Designing a minibinder against a Nosema THUMP domain-containing protein

A loop lysine stands out at this site on the THUMP domain-containing protein from Nosema, forming hydrogen bonds with two side chains of the starting design, a helical minibinder of 63 residues. All structures and binding outcomes here are computed, and none is measured in an experiment.

Target sequence: MKTVYSERPKSFKHFEMKKGFYISCKKGREEKAFKEVSSVLKNLLESSKEYSQYEDIDIEKEIKKEVDLLHSNPFKVYFQYSSMLFISNGSSVSSSRLYNLLRDNQVSFVFAHRVVPFDAFFKFEETLLCEMIKCIKTDKTYKILYEERFVPENMKLRVFDCITSNLKCTVDLSNPYYLIVVQALKNFIGVSVIENEKFNFNFSKDLNRTYEKEV

Starting binder: MDAAEMFSLAINLQEEGIRSVTSDEDLDRFWRRLQEQVRKGRLSPVLAERAFGVAYQAYLERQ

Co-folded model of the target and the binder:
């Protein structure tokens, strides 16, 4: 252990991995969308803690840590653009699990339009993406949902090659079981796995409001 | 263990490491904690190395 860690390069990359939610909203409503979404997510976190695991020897210490995290407000704006923001998820619960709770509770929002979960959001490195894709263990079918903005040349090709080369299950473009959701933004990439059955990123009370005329 | 839980664990441990590592002894303890999660199958070796590297760099930048 000590010998292995002492031989590690000091020039290791320093960009934190994040998890969170990509949010769309009407231009000028970013703060209201943040407050609205983070409030609901915080409530869902508190409800889900009632059913936390009882496997650990120090379960009381783990519960106290989780309560302390909730009091510190685990949801923060990580970055913001006009009509869009990323809310970082500092809680112990994955973004896709919180997304499932949003869908299961039939949540709708006044200010937020789309809510897209990301279980990993990180500076793009092809080897890291490939290793993360290998962690997806399933024999179910999948389809890639890919969006990009301000990306370097060939980003889509590199991402698709990585996913299809490292996910061993079958692609089904018509009726996949899973959606591999990818958002590339500049030199960053977000990845999540969503059941197709639960796919609907629109949480607006006005279901006809989309990006169509503004994009 | 699904990928979403493994990614969440890696990121949570990364954040804990950034906050808690203030000495070489803390680095050793943090690395051993990461390797325990790898041994249990809860964390991939690559994700453990990334979380360690981020925390280590944060520690070095504070020196």
């Amino acid at each position: 252990m000590k010998t292995v860690y002492s031989e590690r390069p000091k020039s290791f990359k320093h960009f934190e991995m994040k998890k969170g939610f990509y949010i769309s909203c009407k231009k000028g409503r970013e703060e209201k969308a943040f407050k609205e979404v983070s409030s609901v997510l915080k409530n869902l976190l508190e409800s889900s803690k009632e059913y936390s695991q009882y496997e650990d020897i120090d379960i009381e210490k783990e519960i106290k840590k989780e309560v302390d995290l909730l009091h510190s407000n685990p949801f923060k704006v990580y970055f913001q653009y006009s009509s869009m923001l990323f809310i970082s998820n500092g809680s112990s619960v994955s973004s896709s699990r919180l997304y499932n709770l949003l869908r299961d509770n039939q949540v709708s929002f006044v200010f937020a339009h789309r809510v897209v979960p990301f279980d990993a959001f990180f500076k793009f490195e092809e080897t890291l993406l490939c290793e993360m894709i290998k962690c997806i263990k399933t024999d179910k079918t999948y389809k890639i949902l890919y969006e990009e903005r301000f990306v370097p040349e060939n980003m889509k090709l590199r991402v698709f090659d990585c996913i299809t080369s490292n996910l061993k299950c079958t692609v089904d473009l018509s009726n996949p079981y899973y959606l591999i959701v990818v958002q590339a933004l500049k030199n960053f990439i977000g990845v999540s796995v969503i059941e197709n059955e639960k796919f609907n990123f629109n949480f607006s009370k006005d279901l006809n409001r989309t990006y169509e005329k503004e994009v | 263990m699904d990928a979403a839980e493994m990614f969440s664990l890696a990121i949570n441990l990364q954040e804990e490491g950034i906050r808690s590592v203030t000495s070489d002894e803390d680095l050793d303890r943090f690395w051993r904690r990461l390797q325990e999660q790898v041994r249990k199958g809860r964390l991939s070796p690559v994700l453990a190395e990334r979380a360690f590297g981020v925390a280590y760099q944060a520690y070095l930048e504070r020196q």

That lysine is target K19. Each trial makes one or more substitutions in the template, meaning the best binder so far.

1. Problem: Binder R50, on helix 3, rests against target M17 and forms a salt bridge with target E125. What does R to N at position 50 do? Solution: Computed binding goes up, and the variant becomes the template. N50 trades those contacts for a hydrogen bond to the backbone of target F15, which suggests that a short amide suits this loop better than a long, charged side chain.

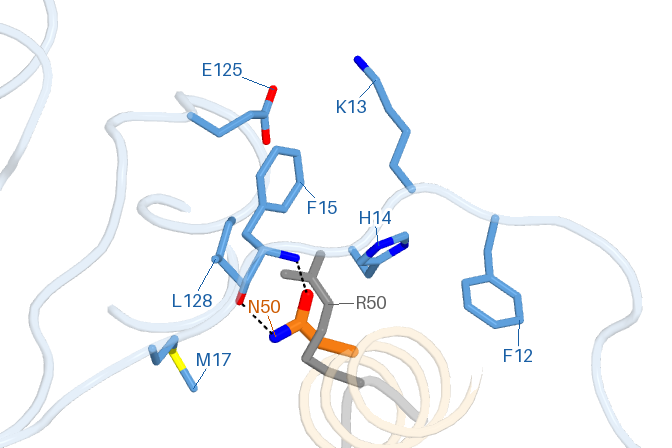
R to N at position 50, with the old side chain gray, the new one orange, and target residues including F15, M17 and E125 blue. Throughout, dashed lines are the polar contacts of just the one model drawn; a bond that most other predictions lack is treated as absent in the text.

2. Problem: Binder F52 lies against target R8 and P9. What follows from F to Y at position 52? Solution: Computed binding holds about level, and the template stays. Y52 touches the same pair, so the added hydroxyl seems to offer little.

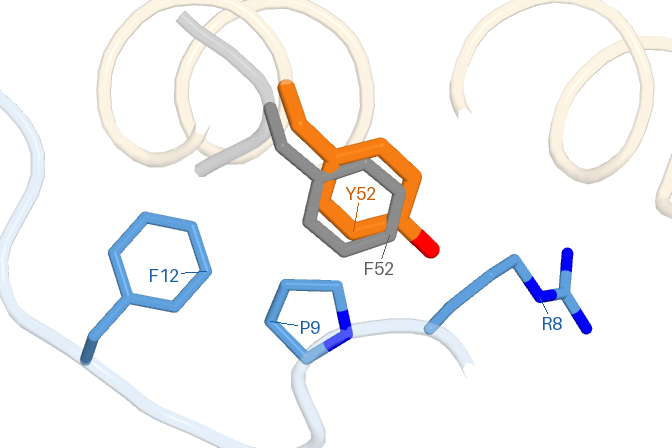
F to Y at position 52, beside target R8, P9 and F12.

3. Problem: Binder L47 grazes target M17, L128, M132 and C135, while binder G53 just reaches target H14. How do L to A at position 47 and G to I at position 53 fare? Solution: The predicted loss is large, and both are dropped. The binder cannot be placed reliably. Alanine may leave a hydrophobic gap, or branched isoleucine may crowd the target loop, but the effects cannot be separated.

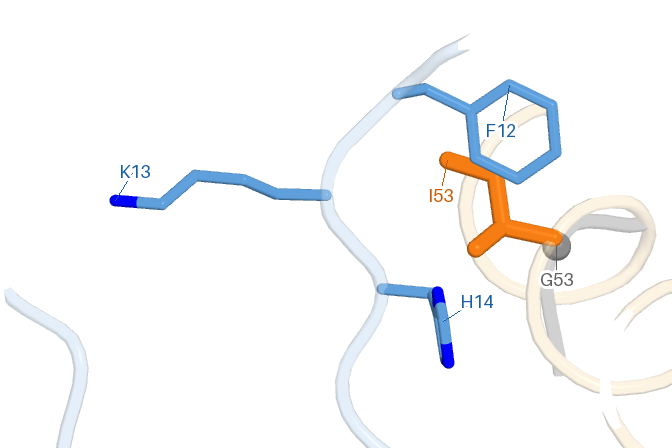
G to I at position 53, overlaid on the template's pose near target F12, K13 and H14.

4. Problem: Binder E5, on helix 1, hydrogen-bonds to target S94 and pairs with target R97, while binder G53 brushes target H14. What about E to D at position 5 with G to F at position 53? Solution: The pair brings a predicted gain, and both enter the template. D5 keeps only the salt bridge, and F53 lays its ring against target K10 and H14. Filling the space beside glycine is a plausible benefit, though neither substitution is tested alone.

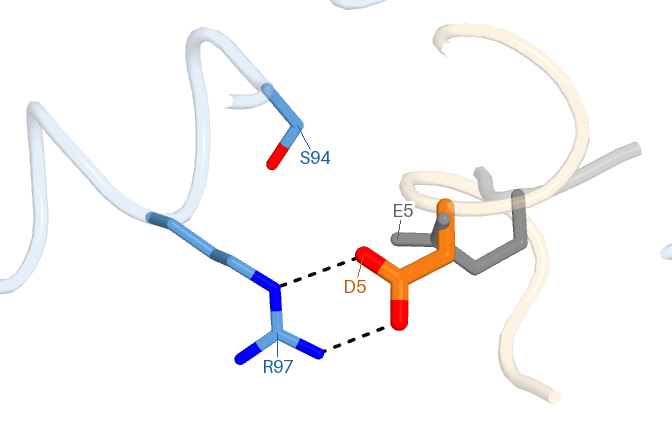
E to D at position 5, with target S94 and R97.

5. Problem: Binder L9 skims target I59, E60 and I63, and binder L13 sits against target I59 and I63. What comes of L to R at position 9 and L to G at position 13? Solution: Computed binding goes down sharply, so the template stands. The binder adopts a different pose, with neither new residue in steady contact. Lost hydrophobic packing is a likely cause, and glycine may also loosen helix 1.

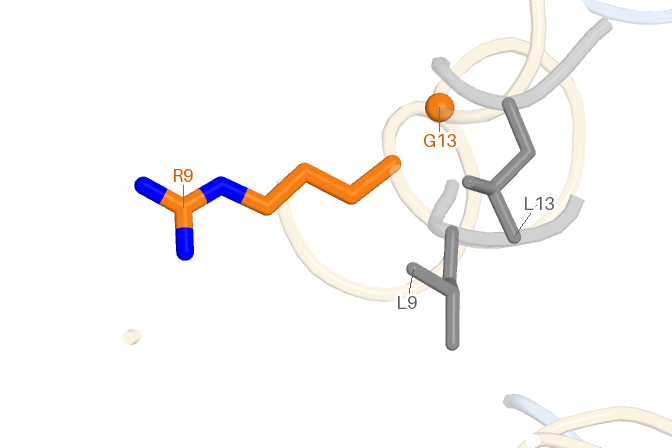
L to R at position 9 and L to G at position 13, with the template overlaid on the variant.

6. Problem: Binder L47 now leans on target M132, and binder Y56 has slight contact with target S6. What happens with L to H at position 47 and Y to F at position 56? Solution: A large predicted loss rules the pair out, and no dependable pose emerges. Polar histidine may suit the methionine poorly. That would fit the earlier result with alanine, although both trials include a second substitution.

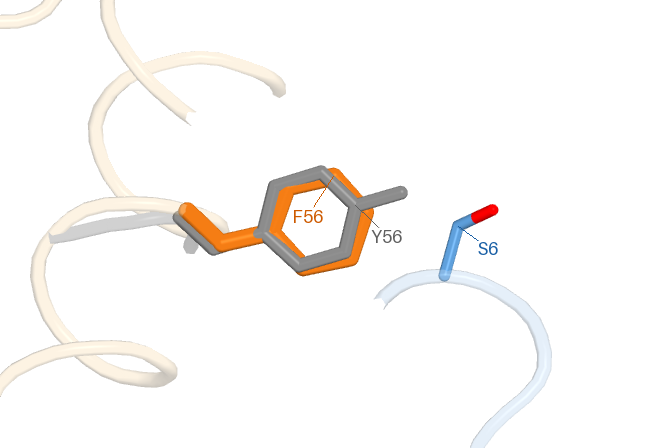
Y to F at position 56, overlaid on the template's pose near target S6.

7. Problem: Binder E15 forms a salt bridge with target K18 but lies near the like-charged target E16, and binder E16 lies near target E66. How do E to F at position 15 and E to K at position 16 perform? Solution: Computed binding goes down, and neither is kept. F15 rests on target K18, while K16 makes salt bridges with target E62 and E66. These apparently fail to offset the lost bridge to K18 and the lost hydrogen bonds from binder S8 to target K19 and binder E49 to target S11.

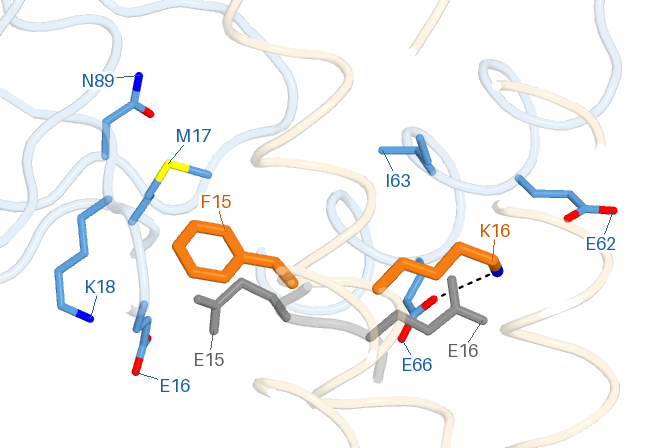
E to F at position 15 and E to K at position 16, among target E16, K18, E62 and E66.

8. Problem: Binder T22 sits in a loop without lasting target contact. What is the effect of T to R at position 22? Solution: The prediction hardly moves, and the template is retained. R22 finds no steady partner either, probably because it lies away from the interface.

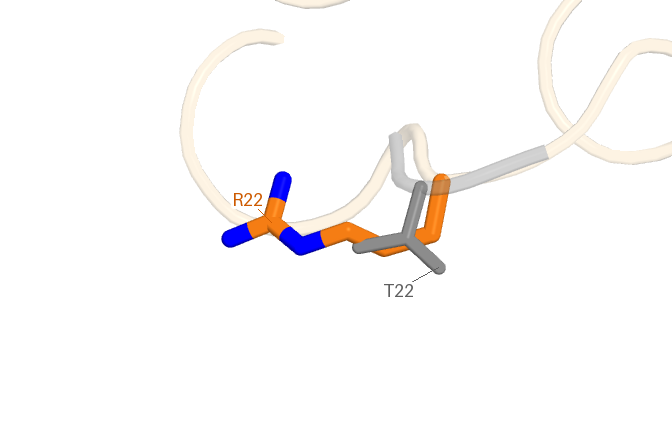
T to R at position 22, with no target residue near enough to draw.

9. Problem: Binder I11 nestles among target M17, K18, K19 and A120. What does I to D at position 11 bring? Solution: Computed binding goes down steeply, and I11 stays. The variant has no trustworthy pose. Despite the two lysines, this spot seems to need nonpolar packing, and burying a carboxylate carries the cost of stripping away its water.

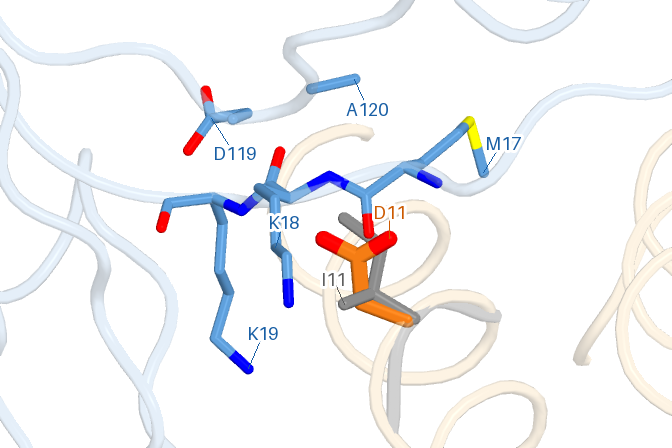
I to D at position 11, overlaid on the template's pose near target M17, K18, K19 and A120.

10. Problem: Binder F53 lies against target K10 and H14. How does F to Y at position 53 compare? Solution: There is no clear predicted gain or loss, so the template keeps F53. Y53 preserves the packing and adds a hydrogen bond to the backbone of target Y5. Contacts lost by binder N12, L13 and R19 may cancel any benefit.

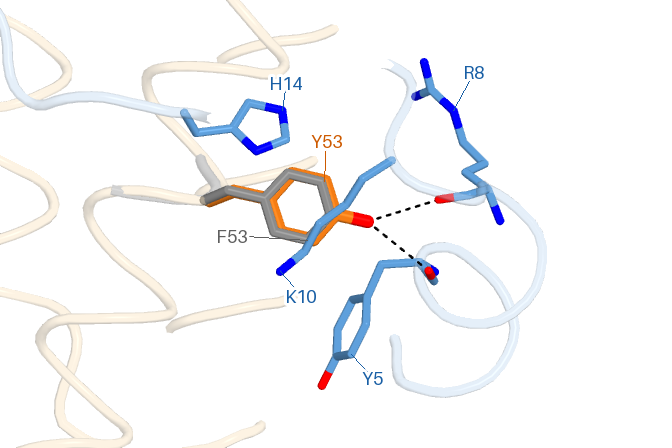
F to Y at position 53, with target Y5, R8, K10 and H14.

11. Problem: Binder A4 touches target D119, and binder F53 touches target K10 and H14. What if A to L at position 4 accompanies F to Y at position 53? Solution: The result is a predicted loss, leaving the template unchanged. L4 reaches target S96 as well as D119, and Y53 behaves as before, but binder F7 loses target D119 and binder S8 loses its contacts with target K19 and S94. Since Y53 alone is neutral, leucine is the likely cause, perhaps by wedging helix 1 outward.

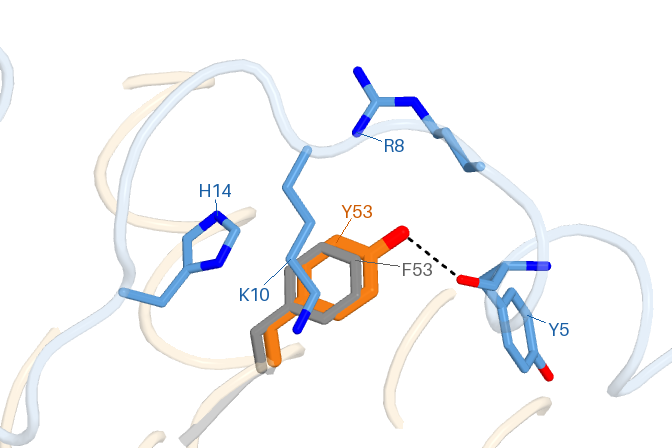
F to Y at position 53, one of the paired substitutions, near target Y5, K10 and H14.

12. Problem: Binder F7 presses on target D119, M132 and C135. Binder E49 hydrogen-bonds to target S11 and H14 and lies against target F12. Where do F to Y at position 7 and E to N at position 49 lead? Solution: Computed binding goes far down, and both are discarded. With no reliable pose, the cause is uncertain. A hydroxyl may be unwelcome in the largely nonpolar patch, or asparagine may be too short to keep the hydrogen bonds.

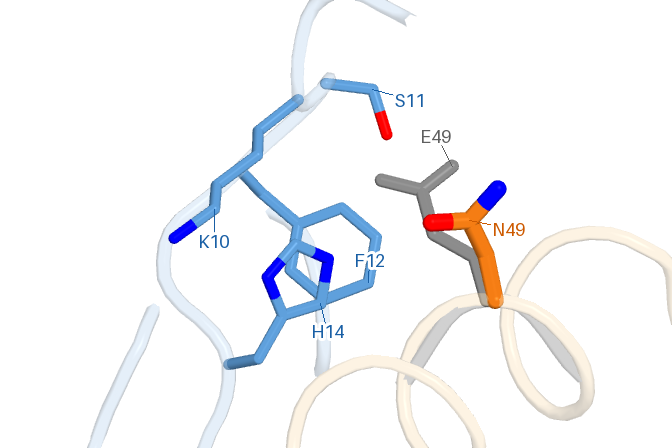
E to N at position 49, overlaid on the template's pose near target S11, F12 and H14.

13. Problem: Binder D28, on helix 2, contacts target T3. What does D to K at position 28 do? Solution: Computed binding is essentially unchanged, as is the template. K28 only brushes target Y5, and neither side chain forms a salt bridge with the target, so charge appears to matter little here.

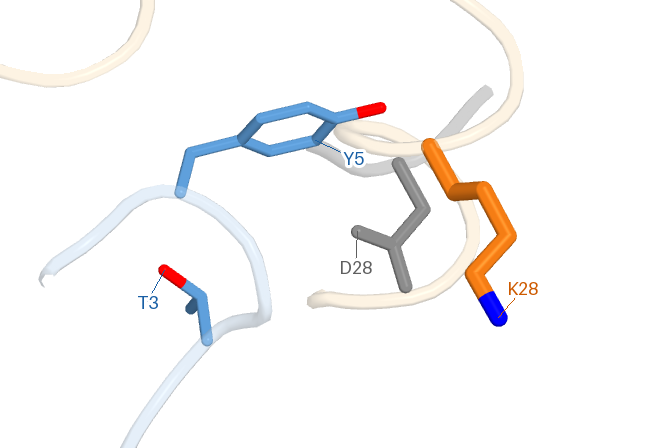
D to K at position 28, with target T3 and Y5.

14. Problem: Binder D5 pairs with target R97, and binder E49 engages target S11, F12 and H14. What results from D to L at position 5 and E to D at position 49? Solution: The predicted loss is large, and neither carries forward. L5 has no steady contact, D49 scarcely reaches target H14, and binder R19 loses its salt bridge to target E66. Lost charge at position 5 and shorter reach at position 49 may both contribute.

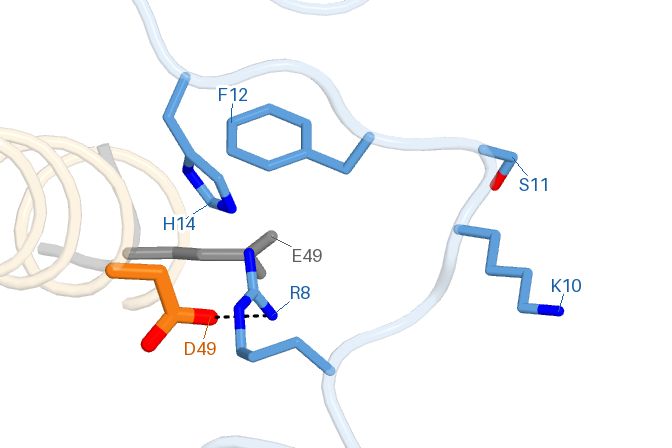
E to D at position 49, beside target S11, F12 and H14.

15. Problem: Binder F7 sits against target D119, M132 and C135, and binder E15 pairs with target K18 near target E16. How do F to R at position 7 and E to N at position 15 turn out? Solution: Computed binding goes down heavily, and the template remains. The prediction settles on no convincing pose. Arginine may force a charge into a nonpolar patch, while asparagine cannot form the salt bridge, and either could be responsible.

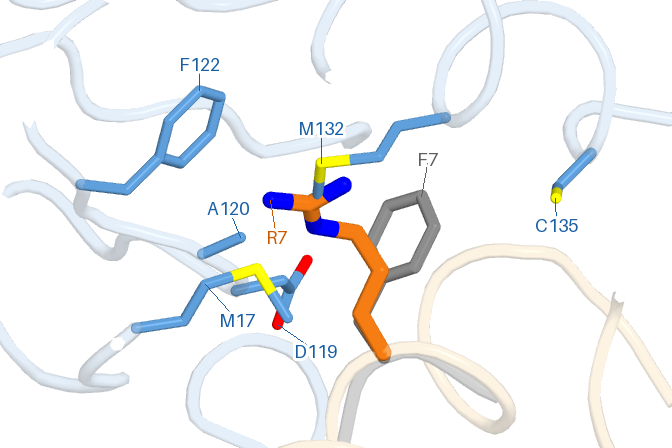
F to R at position 7, overlaid on the template's pose near target D119, M132 and C135.

The best design overall comes from trial 4 and shows a predicted gain over the start, with a confidently modelled interface. It carries E to D at position 5, R to N at position 50 and G to F at position 53.

Final binder: MDAADMFSLAINLQEEGIRSVTSDEDLDRFWRRLQEQVRKGRLSPVLAENAFFVAYQAYLERQ

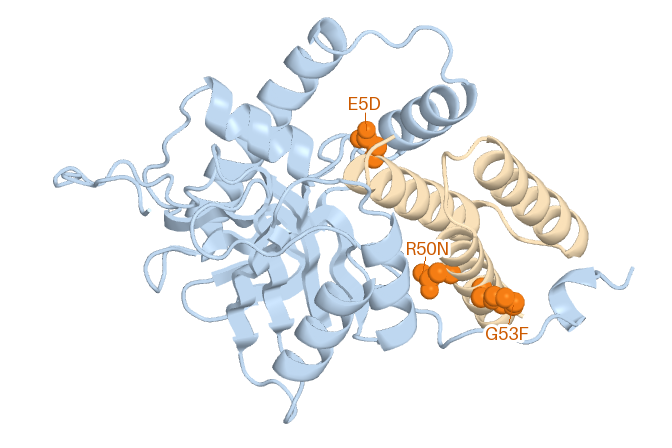
The final complex, with the target pale blue, the binder pale orange and side chains that differ from the start as orange spheres.

What does this target want from a binder? On helix 1, the predictions favor hydrophobic side chains: F7 against target M132 and C135, I11 against target M17 and A120, and L13 against target I59 and I63. Of these, only I11 is tested alone. Polar binder residues flank them, with D5 and E15 pairing with target R97 and K18, and S8 and N12 hydrogen-bonding to target K19.

On helix 3, the predictions favor asparagine at position 50 for the backbone of target F15. Paired substitutions also point to leucine at 47 for target M132, glutamate at 49 for target S11 and H14, and an aromatic ring at 53 for target K10 and H14.

The predictions disfavor aspartate at binder position 11, probably bulk at 4, and, less certainly, added polarity at 7 or 47, removal of the leucines at 9 and 13, and a shorter side chain at 49. The substitutions tried at positions 22, 28 and 52 make little computed difference.